# A helical minibinder against a Mucilaginibacter putative nucleic acid-binding protein

## The starting design and how it sits

The starting design is a 69-residue minibinder that lays its second and third helices against a putative nucleic acid-binding protein from an unclassified Mucilaginibacter.

Target: MIVVADTNILFSACLTPDNRIFEILFSTSPKLQLISSYYAIEELRQHKAKLIRLSKHSEQEIEILLMAVLKQIDFFGEDIIEKKYWIEADNLTKGVDSKDISFVALALKTNAMLWTGDKKLVNHLKTLNFENIINTSELYALLSIDN

Starting binder: MEELDRRIDEVIAALKAVAPDSPLAKRFERLADYVQERADSPEFAIKKMRRLLEFGQMLAEQYEKEARQ

This is the structural model for those sequences.
Amino acid sequence: MIVVADTNILFSACLTPDNRIFEILFSTSPKLQLISSYYAIEELRQHKAKLIRLSKHSEQEIEILLMAVLKQIDFFGEDIIEKKYWIEADNLTKGVDSKDISFVALALKTNAMLWTGDKKLVNHLKTLNFENIINTSELYALLSIDN
Amino acid sequence: MEELDRRIDEVIAALKAVAPDSPLAKRFERLADYVQERADSPEFAIKKMRRLLEFGQMLAEQYEKEARQ
């Protein structure tokens, strides 16, 4: 199973005391492949000061956290995604935050589940019959059943 | 795998000694317990266990540095 993590999942790994995201990231399941767009790395770096402030962790703790989180994910450049997937993703993300287009495009290309906790995005995508979506609780439960 | 488990246990002990009240150290300790309990296949678990060890070592080294200051 291929799963695309969005930027908000990676932010949540640093911000929430709930360890389920960490437990998914460090899952030993041979069936799980976590991927994302390099765009997420750029967003995390741009908002490092916000991560430090909101997490109540030191800068050094955040740097260690980010390294640990990012090492669990295979990142792809946006240049590997064919234009047809960008067009489809653009159509699917009209009316919601355009920063999500990269993750939707990558999910379309790879036939992956989009891992997101953004309820607005989820509700919007479902109205357009995009149902390859999974939240943290669903993904965590799925991994618990498999092993 | 026994070596990786032992080294992770050593990191947990170090974190409990140097930063017993750190919320992040406690999150690492819970994560390590979860991973060690579920790592039943060496082929797929070794990569994750090594990365877990790296994460814990970096935390322990940072807190030990802070304790010397």
């Amino acid at each position: 199973m291929i799963v695309v993590a969005d930027t908000n999942i990676l932010f949540s790994a640093c911000l929430t005391p709930d360890n389920r995201i960490f437990e998914i990231l460090f899952s030993t399941s041979p069936k799980l492949q976590l991927i994302s767009s390099y765009y997420a790395i750029e967003e995390l770096r741009q908002h490092k000061a916000k991560l430090i402030r909101l997490s109540k962790h030191s800068e050094q703790e955040i740097e260690i956290l980010l390294m640990a989180v990012l090492k669990q994910i295979d990142f792809f450049g946006e240049d590997i995604i064919e234009k047809k997937y960008w067009i489809e993703a653009d159509n699917l993300t009209k009316g919601v935050d355009s920063k999500d287009i990269s993750f939707v495009a990558l999910a379309l290309k790879t036939n992956a589940m989009l891992w997101t906790g953004d309820k607005k995005l989820v509700n919007h995508l479902k109205t357009l019959n995009f149902e390859n979506i999974i939240n943290t609780s669903e993904l965590y439960a799925l991994l618990s059943i498999d092993n | 795998m026994e070596e990786l488990d032992r080294r992770i246990d050593e990191v947990i002990a170090a974190l409990k000694a140097v930063a017993p009240d750190s919320p992040l150290a406690k999150r690492f300790e819970r994560l390590a317990d979860y991973v060690q309990e579920r790592a039943d296949s060496p082929e797929f678990a070794i990569k994750k266990m090594r990365r877990l060890l790296e994460f814990g070592q970096m935390l322990a080294e940072q807190y030990e540095k802070e304790a010397r200051q």

Binder helix 2 runs past target N19, F22 and E23. Helix 3 stretches from the target loop around T28, across F26, to the target helix bearing E61, I64 and K71. All structures and outcomes here come from computed models, not from measurements.

## The loop before helix 2

Trial 1 is S22→R, at a binder loop serine that only grazes target E61. Computed binding goes up, and this becomes the working design. The arginine forms a salt bridge with E61, probably because it brings both the reach and the positive charge that serine lacks.

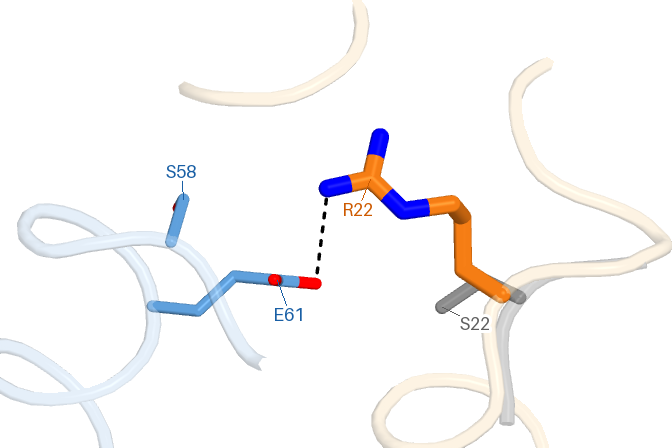
S22→R beside target S58 and E61, with the old side chain gray, the new one orange and target residues blue. Dashes in these pictures mark polar contacts in a single prediction; the text counts only contacts that most of the models share.

## Across both helices

Trial 2 is R27→K/Y34→F/R38→L/F44→Y. R27 hydrogen-bonds to target N19 and the backbone of A13 and T16. Y34 rests on target E23, R38 makes a backbone hydrogen bond with target T28, and F44 covers the target's T28–P30 loop. The set is disfavored by the calculation and dropped. K27 keeps target N19 but trades A13 and T16 for the D18 backbone, L38 loses the T28 bond, and Y44 leaves P30. Any of these shifts could contribute.

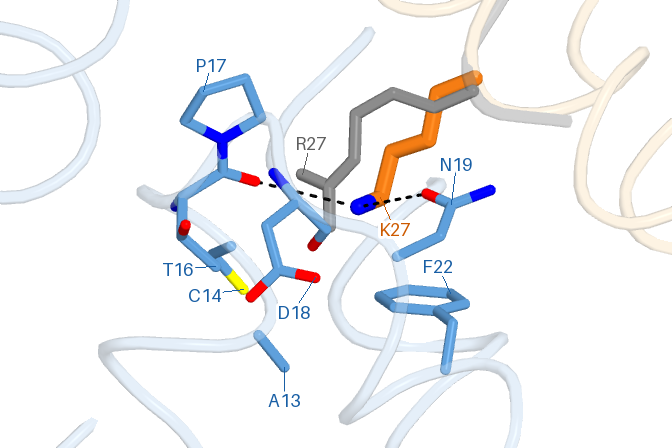
R27→K with target A13, T16, D18, N19 and F22.

Trial 3 is L24→F/R51→K/L52→T/Y63→W. L24 sits against target E61 and L65, R51 bonds to the target K71 backbone, L52 touches target F26, and Y63 hydrogen-bonds to E61. The variant scores far below the working design, and no reliable pose emerges. Crowding by the larger rings or poorer cover of F26 are possible causes.

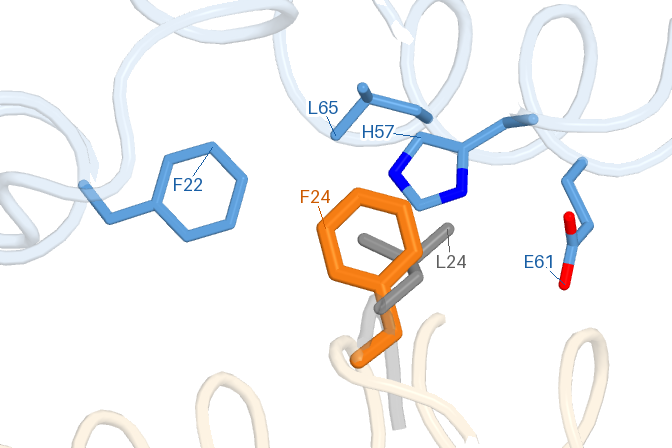
L24→F among target F22, H57, E61 and L65.

Trial 4 is P23→T, where the binder's proline brushes target H57. Computed binding is essentially level, so proline stays. Threonine does settle against H57, but that peripheral contact seems to add little.

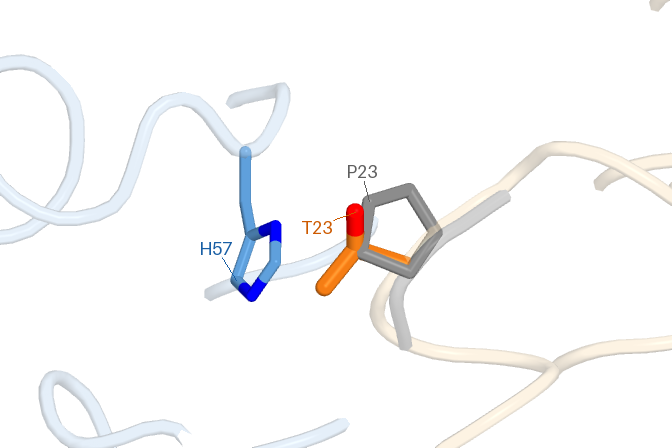
P23→T next to target H57.

## Helix 3 and its neighbors

Trial 5 is F55→V/L59→D/Q62→L. All three lie against target I64, with F55 also reaching target L65 and A68, and Q62 reaching target Q60. This is predicted to weaken binding sharply and is discarded. The model cannot place the binder with confidence. Shrinking the ring and putting a charge beside I64 would both plausibly spoil this nonpolar patch.

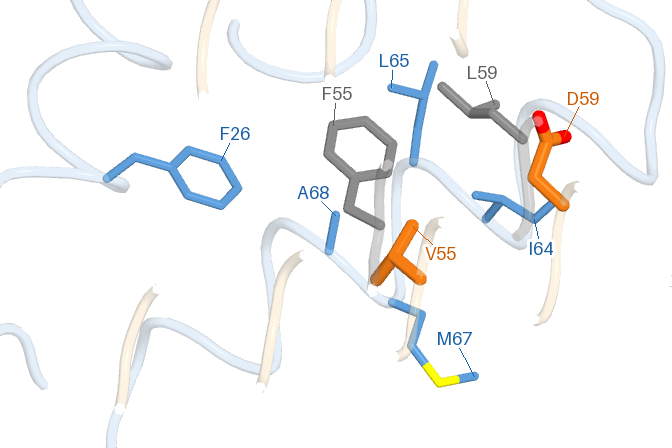
F55→V and L59→D facing target I64, L65 and A68.

Trial 6 is R38→L/K48→E/L52→E/E54→Q. R38 bonds to target T28, and K48 lies across target F26–T28 while hydrogen-bonding to Q72 and the L25 backbone. L52 touches target F26, and E54 forms a salt bridge with target K71. The calculation strongly disfavors the set, which is not kept. No dependable pose results. Glutamate cannot donate the lysine's hydrogen bonds, and acids are probably poor neighbors for F26.

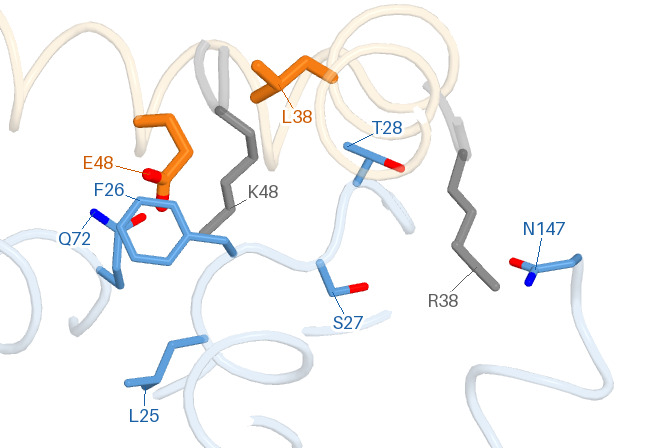
K48→E and R38→L, laid onto the earlier design's pose, near target L25, F26, T28 and Q72.

Trial 7 is A39→Q/R51→E/E54→G/F55→W. A39 skims target T28, R51 and E54 both engage target K71, and F55 covers target I64, L65 and A68. The variant scores about level with the working design, which stands. W55 keeps those contacts and adds target F22, while E51 touches K71 and hydrogen-bonds to target Q72. Q39 and G54 make no lasting contact. The gains may offset the lost salt bridge.

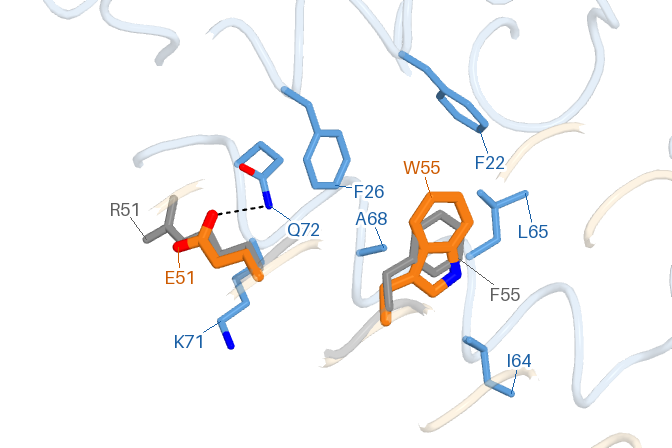
F55→W and R51→E with target F22, I64, L65, A68, K71 and Q72.

Trial 8 is L24→H/S41→D/F55→Y. L24 contacts target E61 and L65, loop residue S41 is barely within reach of target T28 and P30, and F55 sits on the I64 patch. Computed binding goes down, and none is retained. H24 keeps its neighbors and D41 stays marginal, but Y55 exchanges target L65 for F22, and binder L59 slips off I64. Added polarity near L65 may be the cost.

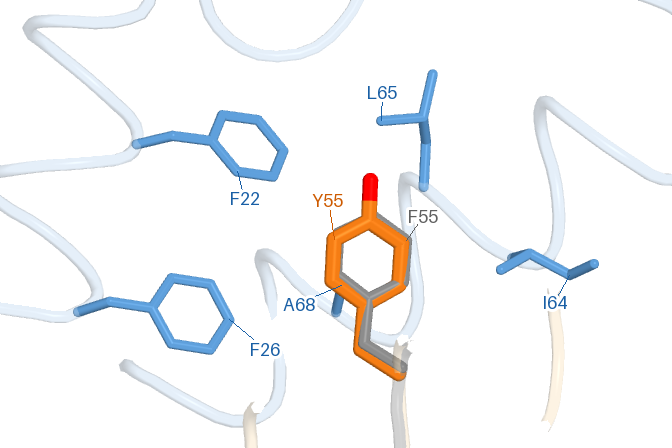
F55→Y against target F22, I64, L65 and A68.

## The target's N19 region and T28 loop

Trial 9 is R27→H/F44→R/K48→A/L59→F. R27 bonds around target N19, F44 and K48 flank target T28, and L59 touches target I64. The mutations are predicted to weaken binding and are set aside. H27 and A48 lose their predecessors' hydrogen bonds, and although F59 holds I64, binder F55 loses it. New bonds from R44 to the backbone of target S29 and L32 apparently do not compensate.

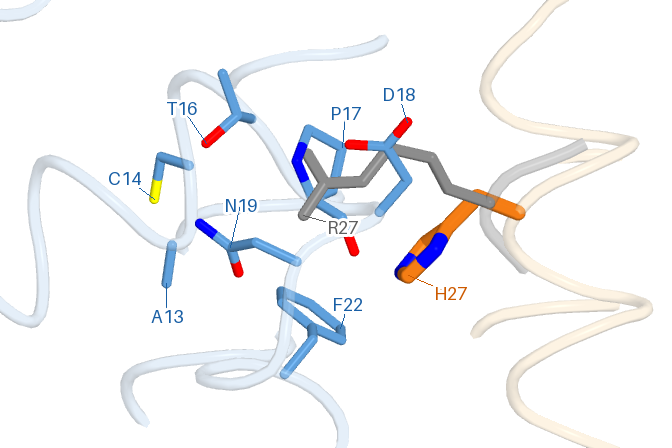
R27→H near target P17, D18, N19 and F22.

Trial 10 is R27→Q/Y34→F/A45→S/R51→N. R27 bonds to target A13, T16 and N19, Y34 lies on target E23, A45 on target T28, and R51 bonds to the target K71 backbone. The calculation favors this set, and all four enter the working design. N51 hydrogen-bonds to target Q72, binder F55 gains target F22, and F34 and S45 keep the old partners. Q27 touches its surroundings only lightly, so the arginine's network appears dispensable. No single mutation can be credited.

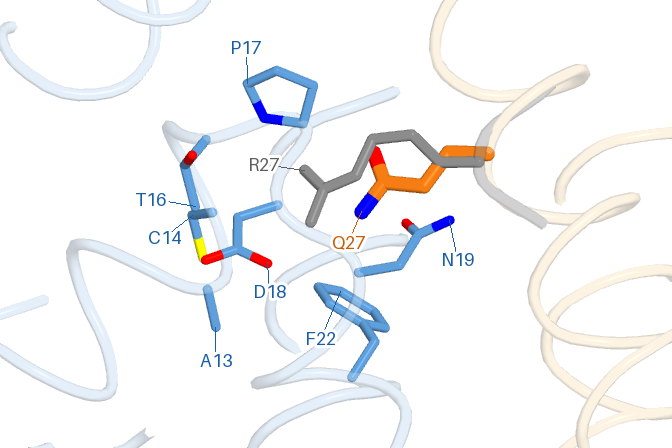
R27→Q with target A13, T16, N19 and F22.

Trial 11 is L24→V/R30→N/F44→Y. L24 meets target E61 and L65, R30 grazes target P17 and N19, and F44 now rests on P30 alone in the target loop. The variant scores above the working design and replaces it. V24 adds target H57, N30 stays marginal, and Y44 keeps P30. The compact valine may seat better, though its effect is not isolated.

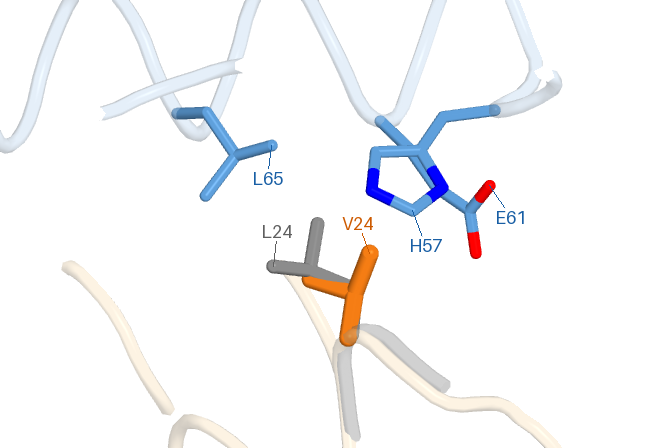
L24→V among target H57, E61 and L65.

## The target's I64 and K71 helix

Trial 12 is L59→M, at a leucine lying on target I64. Computed binding falls, so leucine remains. Methionine still touches I64, while a distant hydrogen bond that binder Q27 now makes with target N19 disappears. The local contacts do not explain the drop.

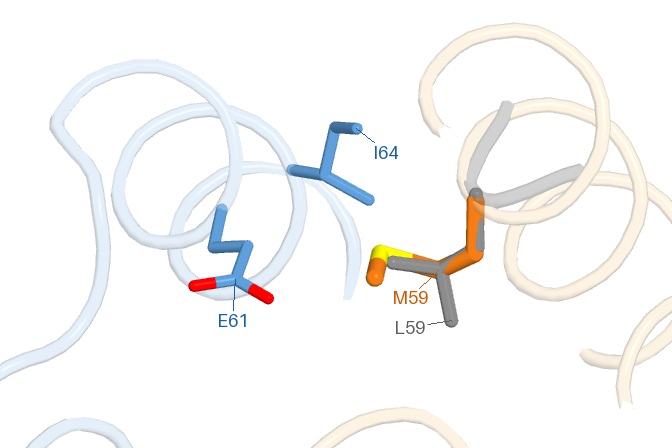
L59→M beside target E61 and I64.

Trial 13 is K48→M/E54→L/Y63→F. These residues make polar links to the target: K48 to L25 and Q72, E54 to K71, and Y63 to E61. The set is disfavored by the calculation and left behind. Each replacement still touches the target, but the hydrogen bonds and salt bridge are gone, suggesting that nonpolar contact alone does not replace them.

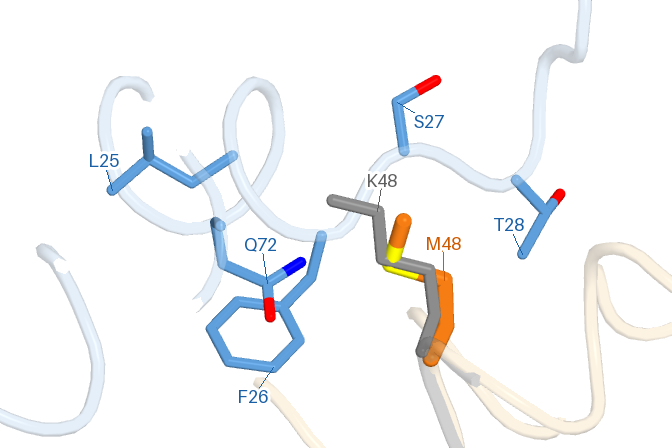
M48 from K48→M with target L25, F26, T28 and Q72.

## The target's F22, E23 and F26 face

Trial 14 is L31→V/F34→L/L52→F. L31 spans target F22, E23 and F26, with F34 on E23 and L52 on F26. Computed binding drops steeply, and the working design stands. V31 retains only F22 and L34 scarcely reaches E23. F52 holds F26, but binder K48 loses it. The smaller helix 2 side chains probably leave this face underfilled.

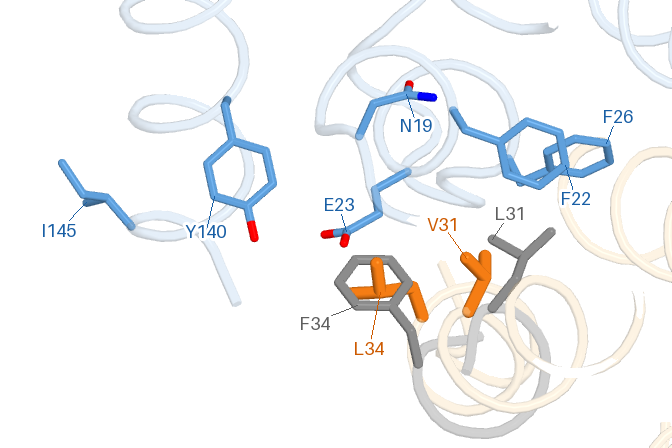
L31→V and F34→L opposite target F22, E23 and F26.

Trial 15 is F34→H/E37→G/Y44→H. F34 lies on target E23, E37 has no stable partner, and Y44 covers target P30. The variant scores below the working design and is not adopted. Both histidines keep those contacts and H44 adds target T28, but binder Q27 loses its bond to target N19. Smaller polar rings may fit less well, and glycine may loosen helix 2.

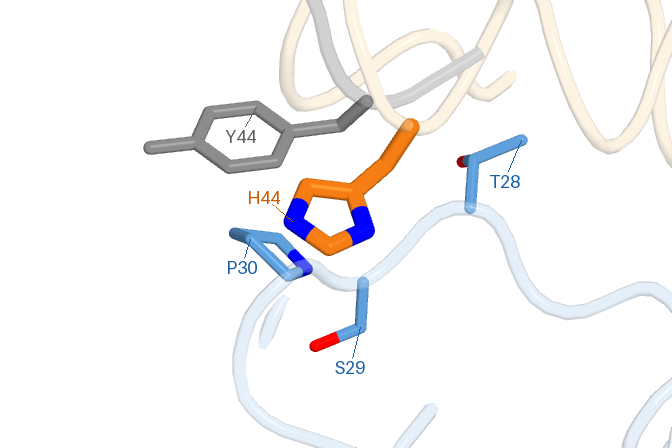
Y44→H over target T28, S29 and P30.

Trial 16 is R22→Y/V24→I/L31→W. Binder R22 pairs with target E61, V24 touches target H57, E61 and L65, and L31 spans the F22–F26 face. The set is predicted to weaken binding greatly and is rejected. Y22 loses the salt bridge, I24 loses L65, and W31 keeps only target F22. Since valine sheds the same contacts at position 31, leucine's particular shape may matter.

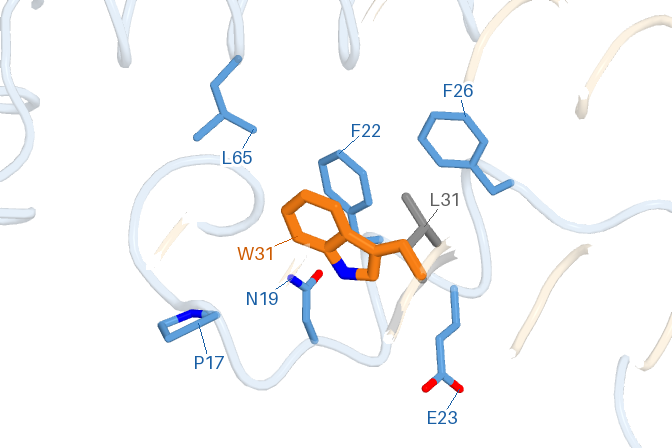
L31→W with target F22, E23 and F26.

Trial 17 is F34→M, replacing the ring on target E23. Computed binding goes down sharply, so phenylalanine stays. Methionine touches E23 and even target F26, but binder Q27 and N51 lose their hydrogen bonds to target N19 and Q72. A rigid ring here may help hold the whole binder in register.

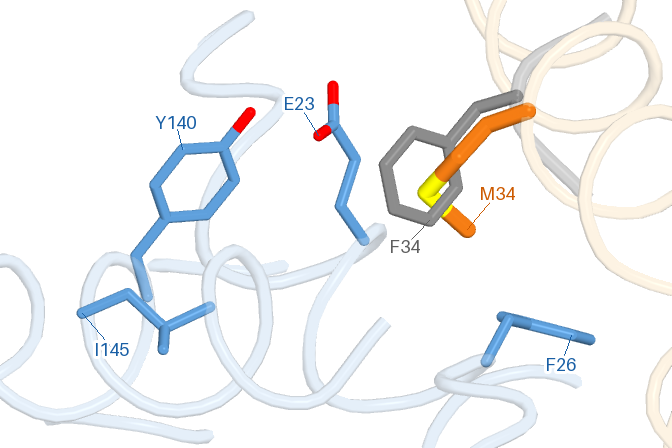
F34→M near target E23, F26 and Y140.

## The resulting design

The best design is that of trial 11, carrying S22→R/L24→V/R27→Q/R30→N/Y34→F/A45→S/R51→N along with F44→Y. It scores far above the start, and its interface is predicted with confidence.

Final binder: MEELDRRIDEVIAALKAVAPDRPVAKQFENLADFVQERADSPEYSIKKMRNLLEFGQMLAEQYEKEARQ

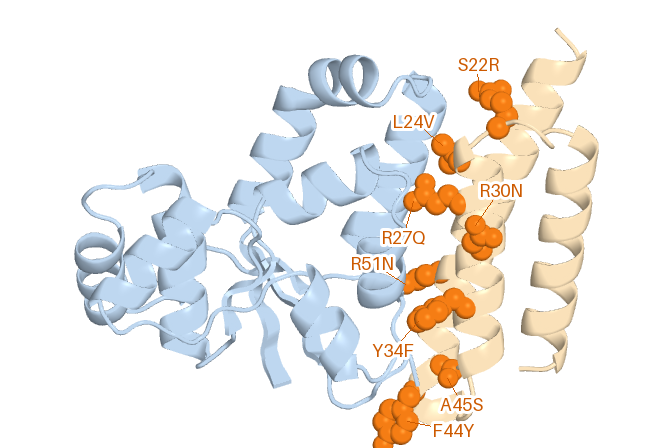
The whole final complex, with the target pale blue, the binder pale orange and side chains that differ from the start as orange spheres.

## What this target wants

The predictions favor a close-fitting nonpolar center. Binder L31 and L52 cover target F26, while binder F55, M58 and L59 cover target I64. Position 34 does best with a six-membered aromatic ring on target E23, and valine suits position 24 in the favored combination. Tryptophan at 55 appears tolerated.

Around that center, the predictions favor polar partners: arginine at 22 and tyrosine at 63 for target E61, lysine at 48 for the target L25 backbone and Q72, and glutamate at 54 for target K71. Neutral amides at 27 and 51 can serve target N19 and Q72.

The calculation disfavors methionine at 34 or 59. Mixed variants also argue against resizing L31, placing acids at 48, 52 or 59, and making the polar rim nonpolar. The clearest single-mutation evidence is for R22, F34 and L59, and the rest is inferred from combinations.